The target, an RNA 2',3'-cyclic phosphodiesterase from Alkalibacillus, presents a chemically mixed site. Lysines and arginines surround a stretch of β-strands bearing histidines, threonines and aromatic rings. A binder has to pair with charges, cover greasy surfaces and make up for the water it strips from polar groups, all within a small area.

Target sequence: MSHYFIGIKVPHEIGQKLVQTQQALKPHASYKNWVHQDDFHITLKFLGHVDESLIPKLKEDLTQIELSNPIDLEVNRTSYFGKPTQPRVLFAEVAFNQVLESLKNKVEDVAIQYGFSKEKRAFKPHITLAKKWRDHTVECDSNVLEQIFNPSLDFRVNTFQLFQIHPSEEPKYQAIDQFQFVEIGDI

The starting design was an acidic, 63-residue minibinder with three helices.

Starting sequence: MSDEELFEELLAEIREAASGDYQQFSPHDLFDLLADEAEEDGSSEASLDAFMDQLEEELRKQQ

This is the structural model for those sequences.
């Protein structure tokens, strides 16, 4: 059974810069899984298992999503989920962006039509850098981790993607379609 | 390892990672954590759906 999510693929050149931050973080942390450069993304809606017969209609509905403006993203600090001494997930924090939140809401409105649950928690966009603390005898200084993010990233996006997840592959996320949410003018 | 034993091990690890506050993780973060553990142990994608369903049920009970 196939698993899916809707998200924004990080542009290749921005992903290369995230790898620089990963390299700077590695001496200060003990992670088992560092995210592959082609797997960096921002999740808008996790779907999980989807009946593949629904995918064509889902794509049609996602195509209808439009916003007035592209999204100008700012990413400039590292943060974490989990224990401060051995954080389970290390991520790049995405600064608050009203257009991004509007896109997330429109994507969620489509997903609800297919029976997916509405998220109960506030939207906290992020780009995962590393997962699963490896060596239990090692502790990090989480304040040091939070100070390591270089270079600062500013980039514009005008599309989002439907991803299929291939858990046993690396990279594991396949963009099976792309949706332009900002009209590119003819003139 | 049986599917039940694998699930209980993954669930315990998620609870430990969250320090008892699983609500700081998004559903995608939880799925990624479960998928990484399931792949490491050689579990199938079908087992992963069952684990996610059980995890969501357990998390619902904590509300």
């Amino acid at each position: 059974m196939s698993h899916y999510f809707i998200g924004i693929k990080v542009p290749h050149e921005i992903g290369q810069k995230l790898v620089q931050t990963q390299q700077a973080l590695k001496p200060h942390a003990s992670y088992k899984n560092w995210v592959h450069q082609d797997d960096f993304h921002i999740t808008l809606k996790f779907l999980g298992h989807v009946d593949e017969s629904l995918i064509p209609k889902l794509k049609e509905d996602l195509t209808q999503i439009e916003l007035s403006n592209p999204i100008d993203l700012e990413v400039n600090r590292t943060s974490y989920f989990g224990k401060p001494t051995q954080p389970r997930v290390l991520f790049a924090e995405v600064a608050f962006n009203q257009v991004l939140e509007s896109l997330k809401n429109k994507v969620e409105d489509v997903a609800i039509q297919y029976g997916f649950s509405k998220e109960k928690r506030a939207f906290k966009p992020h780009i995962t850098l590393a997962k699963k603390w490896r060596d239990h005898t090692v502790e990090c200084d989480s304040n040091v981790l939070e100070q390591i993010f270089n270079p600062s990233l500013d980039f514009r996006v005008n599309t989002f993607q439907l991803f299929q997840i291939h858990p046993s592959e690396e990279p594991k996320y396949q963009a099976i379609d792309q949706f332009q949410f900002v009209e590119i003018g003819d003139i | 390892m049986s599917d039940e034993e694998l699930f209980e091990e993954l669930l315990a690890e998620i609870r430990e990672a969250a320090s008892g506050d699983y609500q700081q993780f998004s559903p995608h973060d939880l799925f990624d954590l479960l998928a990484d553990e399931a792949e490491e142990d050689g579990s199938s994608e079908a087992s992963l759906d069952a684990f996610m369903d059980q995890l969501e049920e357990e998390l619902r009970k904590q509300q």

All structures and outcomes here are computational predictions from a structural model, plausible but not measured by experiment. Each mutant was made from the best design so far and compared with it, and swaps always refer to binder residues.

## Mutant 1: D29E+D32W

Both aspartates sat in helix 2, where D29 hydrogen-bonded to target H126 and D32 to target Y173. The mutant ranked far worse and was dropped. The model could not place it reliably, so its contacts were unknown. A longer acid or a bulky indole may have crowded this polar region, but the two effects could not be separated.

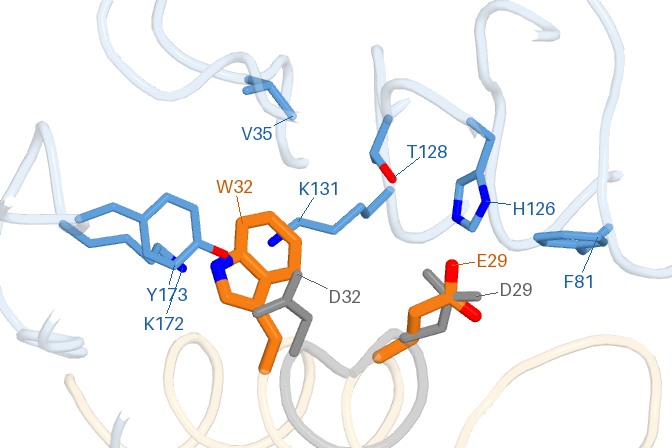
D29E+D32W is laid onto the earlier pose near target H126, T128, K131 and Y173, with old side chains gray, new ones orange and target residues blue. Only one of the repeated predictions is pictured each time, with dashes for its possible hydrogen bonds; the description keeps to bonds found in a majority of the models.

## Mutant 2: D29L

This swap changed only D29, the partner of target H126. Predicted affinity stayed about the same, and the aspartate was retained. Leucine gave up the hydrogen bond and rested against target F81 and V89, while binder D36 lost its bond to target N33. Nonpolar contact may have compensated for the polar losses.

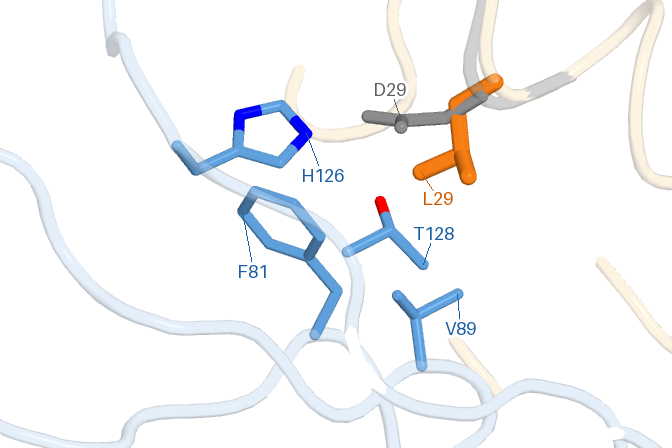
D29L is shown with target F81, V89, H126 and T128.

## Mutant 3: E13D+D49N

E13, in helix 1, formed salt bridges with target R88 and K132 and lay against R88. D49, in helix 3, touched and hydrogen-bonded to target H3. The ranking hardly moved, and neither swap was kept. The shorter D13 still paired with R88, and N49 still bonded to H3, which probably preserved what mattered most.

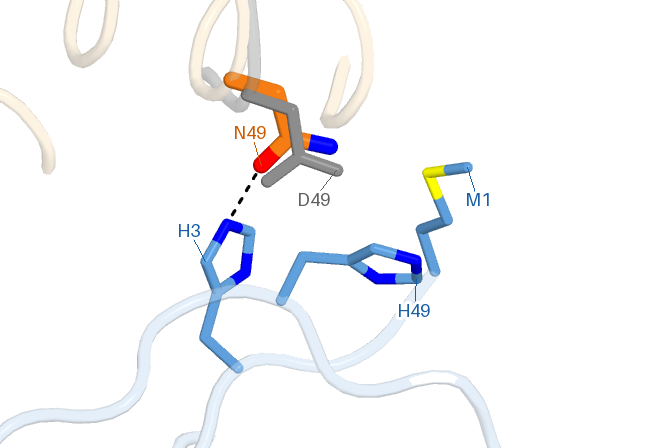
D49N is shown with target M1, H3 and H49.

## Mutant 4: D49H

Binder D49, the neighbor of target H3, was next changed alone. The modelled interaction was about as strong as before, so the starting design stood. Histidine bonded to target H3 and the M1 backbone and also touched S2 and P167. Elsewhere, contacts both appeared and disappeared, and binder F31 lost touch with target H3. The wider local footprint brought no net benefit.

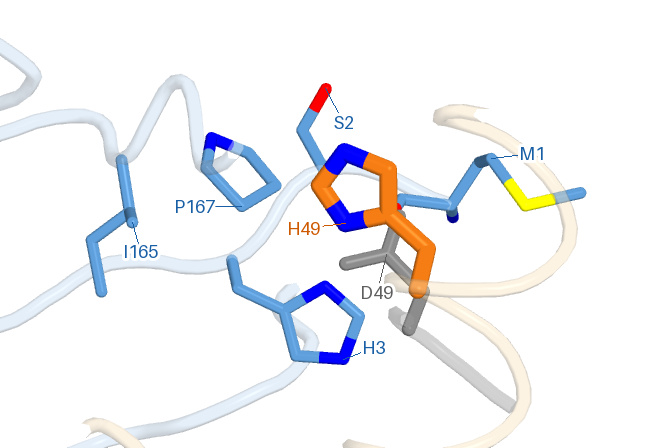
D49H is shown with target M1, S2, H3 and P167, with the old binder laid onto the new pose.

## Mutant 5: P27R+E45D

P27, in helix 2, lay against target F46 and E119, while E45 in helix 3 only grazed target M1. This mutant ranked better and became the best design so far. R27 kept the F46 contact, and D45 brushed target M1 and H3. Binder E13 and Y22 gained contacts with the target's G82–K83 loop, though a few others were lost. A small shift in pose may have helped, but neither swap could be credited individually.

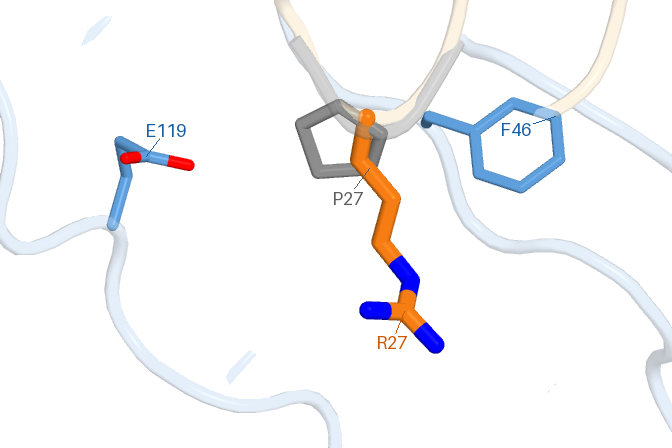
P27R is shown with target F46 and E119.

## Mutant 6: Q23M+E39N

Q23, in the loop before helix 2, had no lasting contact at this stage, and E39 in helix 2 touched target P167. Predicted affinity decreased, and both swaps were discarded. M23 reached target R121, and N39 touched S168. Binder E9 and L10 lost their contacts with target R88, which may have outweighed the new salt bridges to target K83 and K172.

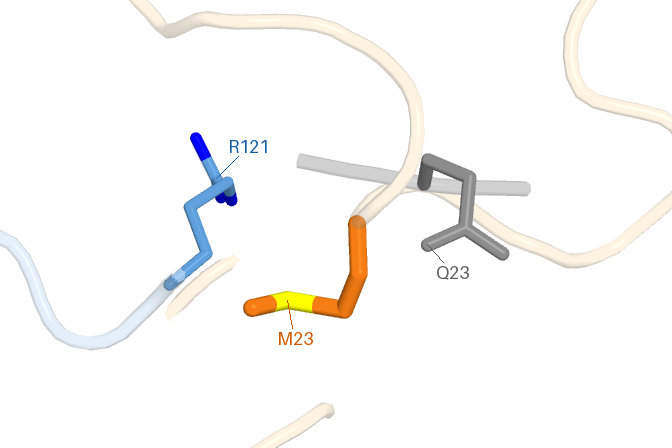
Q23M is shown with target R121, with the old binder laid onto the new pose.

## Mutant 7: F25P

The loop residue F25 covered target F81, G82 and R88, and its backbone hydrogen-bonded to R121. The swap was expected to enhance affinity and was carried forward. Proline kept the F81 contact and the R121 bond despite its smaller size. Binder Q23 gained a backbone-to-backbone hydrogen bond with target G82 and a bond to K124. Proline restricts backbone rotation, so it may have held the loop in a shape suited to these partners.

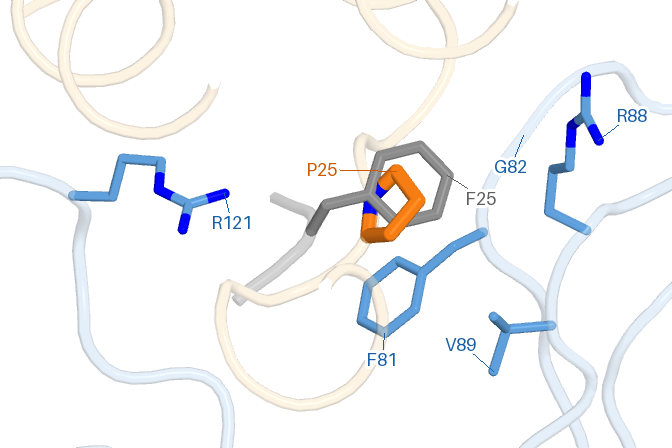
F25P is shown with target F81, G82, R88, V89 and R121.

## Mutant 8: F31V+L59E

F31, in helix 2, nestled against target H3, F46 and I165, and L59 in helix 3 leaned on target R121. The modelled interaction got much weaker, and the pair was rejected. V31 reached only F46. E59 formed a salt bridge with R121, while binder R27 lost its own with target E119. Valine was probably too small to fill the ring's space, although replacing a nonpolar leucine with an acid could also have been costly.

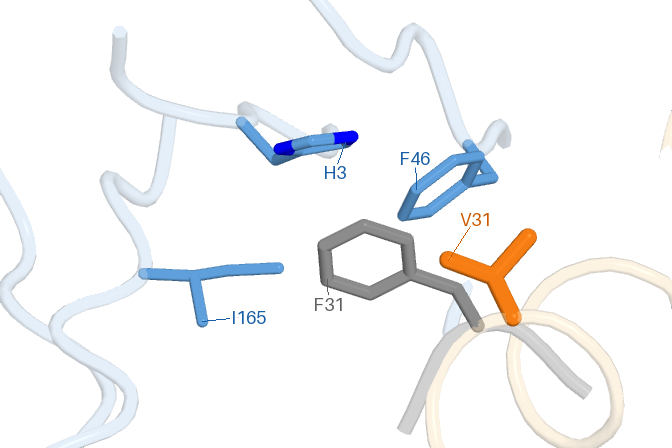
F31V is shown with target H3, F46 and I165.

## Mutant 9: E37M

E37, in helix 2, formed a salt bridge with target K132. The mutant ranked lower, so glutamate stayed. Methionine still lay against the lysine but could not pair with its charge, suggesting that the acid was what counted here.

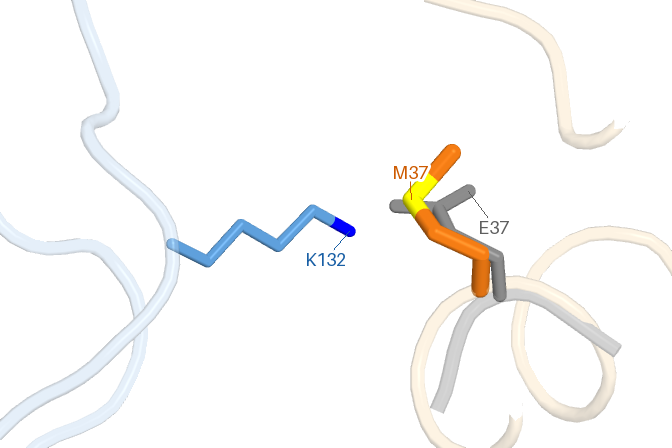
E37M is shown with target K132.

## Mutant 10: E13Q

Binder E13 was salt-bridged to target R88. Replacing it was expected to reduce affinity, and the swap was not kept. Glutamine made only glancing contact with R88. Since it is nearly the same size as glutamate, the missing charge was the likely cause, consistent with the tolerance of aspartate in mutant 3.

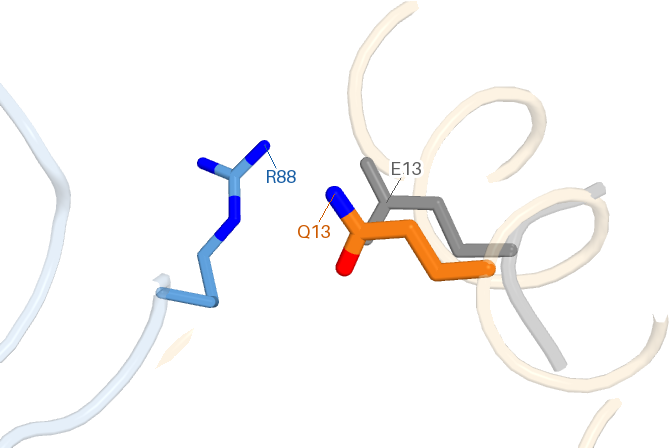
E13Q is shown with target R88.

## Mutant 11: E16Q+F31M

E16, in helix 1, only skimmed target K83, whereas F31 contacted target H3, F46 and I165. Predicted affinity decreased sharply, and the best design so far stood. Q16 had no persistent partner, M31 kept only F46, and binder L59 lost contact with target R121. Methionine thus missed the same residues as valine had. That pointed to a need for the broad aromatic ring, though neither replacement was tested alone.

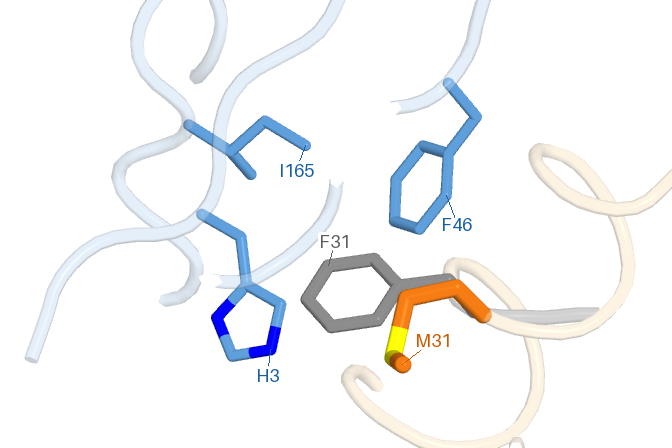
F31M is shown with target H3, F46 and I165.

## Mutant 12: H28M

H28, in helix 2, sat among target F5, H41, T43 and F46 and hydrogen-bonded to T43. The mutant ranked about level, and histidine remained. Methionine lost the bond and the H41 contact but extended to target I165 and Y173. This partly polar, partly greasy pocket seemed to accept nonpolar contact in exchange for a hydrogen bond.

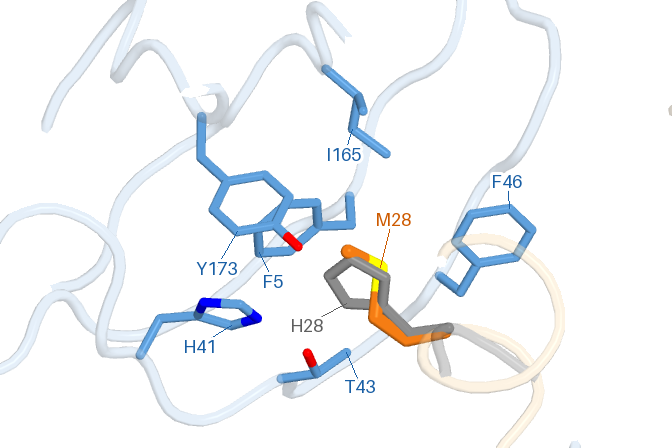
H28M is shown with target F5, H41, T43, F46, I165 and Y173.

## Mutant 13: Q24P+R60D

Q24, in the loop, lightly touched target F81 and R121, and R60 in helix 3 was just within reach of target S117. The modelled interaction got stronger, and both swaps were adopted. P24 remained a marginal contact, while D60 settled against target K120. A stiffer loop or a more negative charge near the target's basic residues could explain the gain, but the contacts did not distinguish between them.

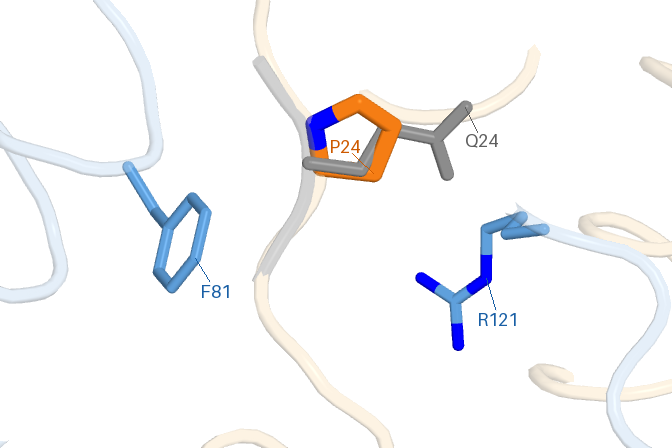
Q24P is shown with target F81 and R121.

## Mutant 14: E13R+E40T

E13 paired with target R88 and touched K83, while E40 in helix 2 formed salt bridges with target K32 and K132. This combination ranked far lower and was abandoned. R13 placed a positive charge beside K83, and T40 held no stable contact. Lost salt bridges at both positions, together with the added repulsion, probably accounted for the drop.

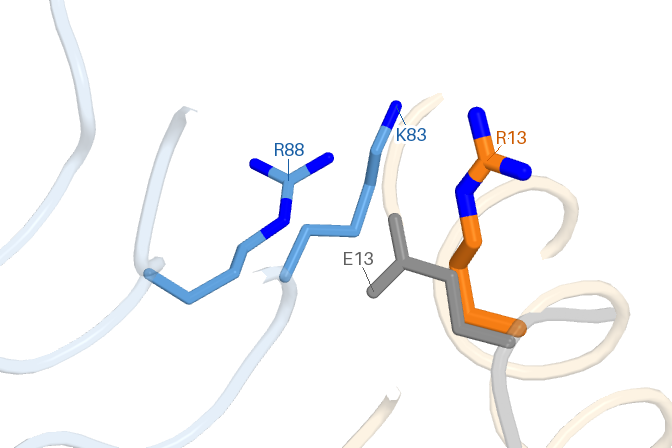
E13R is shown with target K83 and R88.

## Mutant 15: R27P+D49N

R27 rested on target F46, and D49 hydrogen-bonded to target H3. The pair was expected to leave affinity largely unchanged and was not adopted. P27 and N49 preserved those contacts, although binder P25 lost its backbone bond to target R121. Restoring the original proline at no evident net cost cautioned against attributing the gain in mutant 5 to arginine alone.

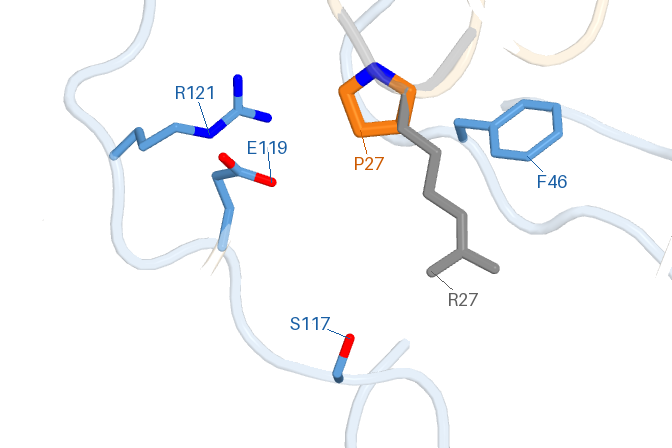
R27P is shown with target F46, S117, E119 and R121.

## Mutant 16: E39V+E56I

E39 touched target S168. E56, in helix 3, formed a salt bridge with target R121 but also lay near the like-charged E119. Predicted affinity increased, making this the best design so far. V39 contacted both P167 and S168, and I56 only grazed target S117. Binder R27 now lay along target E119 and bonded to the backbone of S117 and K118. Removing E56 may have relieved repulsion and freed R27, while valine may have suited the nonpolar P167. Neither contribution was isolated.

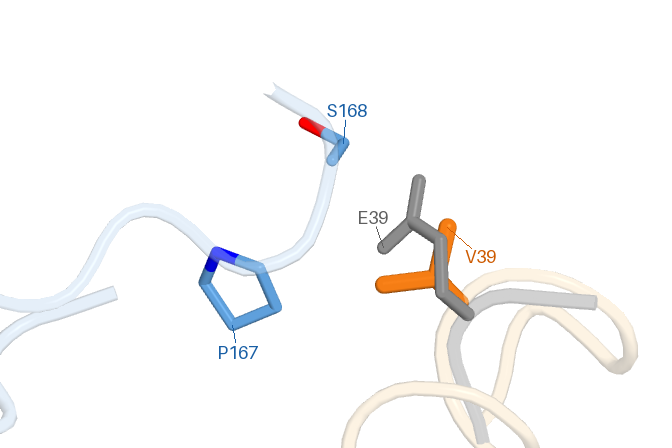
E39V is shown with target P167 and S168.

## Mutant 17: L59W

Binder L59 lay against target R121. The modelled interaction got neither stronger nor weaker, and leucine was kept. Tryptophan contacted the same arginine. Binder D36 gained a salt bridge with target K131, but binder R27 lost its bonds to target S117, so gains and losses may have cancelled.

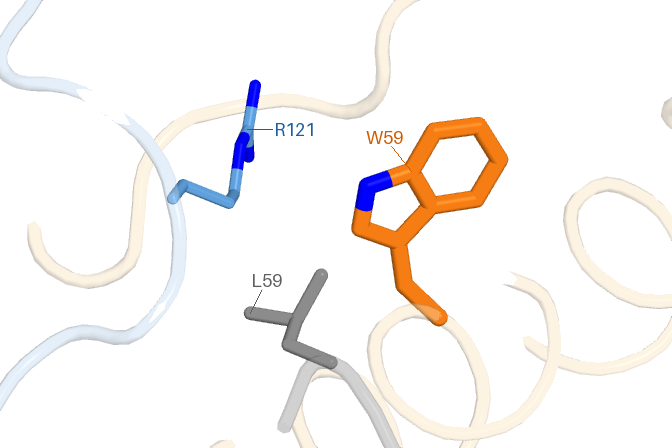
L59W is shown with target R121.

## Mutant 18: Q23H

Q23 touched target F81 and K124 and shared a backbone hydrogen bond with G82. The mutant ranked much the same and was not carried forward. Histidine lost K124 but kept F81 and the G82 bond, suggesting that this side chain could vary somewhat while the backbone held its place.

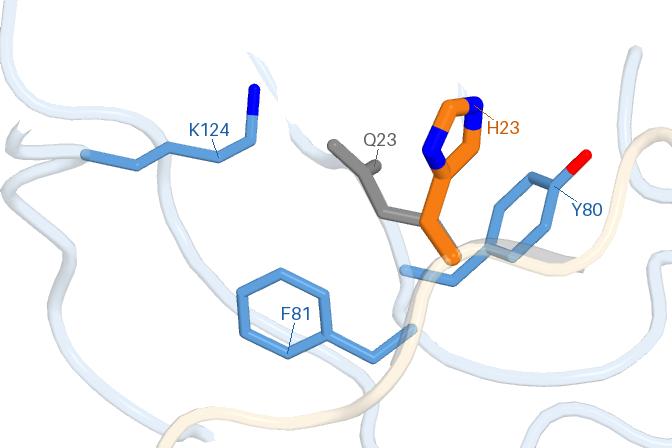
Q23H is shown with target Y80, F81 and K124.

## What this target wants

The overall best design was mutant 16, carrying Q24P+F25P+P27R+E39V+E45D+E56I+R60D. It ranked far better than the start, and its interface was predicted with confidence.

Final sequence: MSDEELFEELLAEIREAASGDYQPPSRHDLFDLLADEAVEDGSSDASLDAFMDQLIEELDKQQ

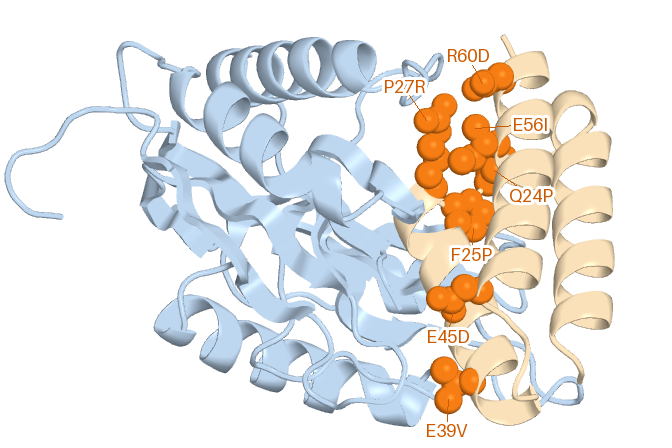
The final complex is shown with the target pale blue, the binder pale orange and the side chains that differ from the start as orange spheres.

Helix 2 carried the center of the modelled interface. The predictions favored keeping the aromatic F31 against target H3, F46 and I165, while binder position 28 accepted histidine or methionine in the pocket beside target F5 and T43. Binder D29 bonded to target H126 and T128 but could be leucine, and D32 engaged target K131 and Y173. Enlarging both aspartates together was strongly disfavored.

Around this center, the predictions favored acids facing specific basic residues, most clearly binder position 13 opposite target R88 and position 37 opposite K132. Neutralizing either is best avoided, and less direct evidence supported keeping E40 near target K32. Acids were not favored everywhere, since nonpolar residues at binder positions 39 and 56 ranked better as a pair.

In the binder's loop, the predictions favored proline at 25, with backbone bonds from the loop to target G82 and R121. P24, R27, D45 and D60 were supported only as members of pairs. Binder positions 23, 49 and 59 tolerated some substitutions, but extra bulk there brought no predicted gain.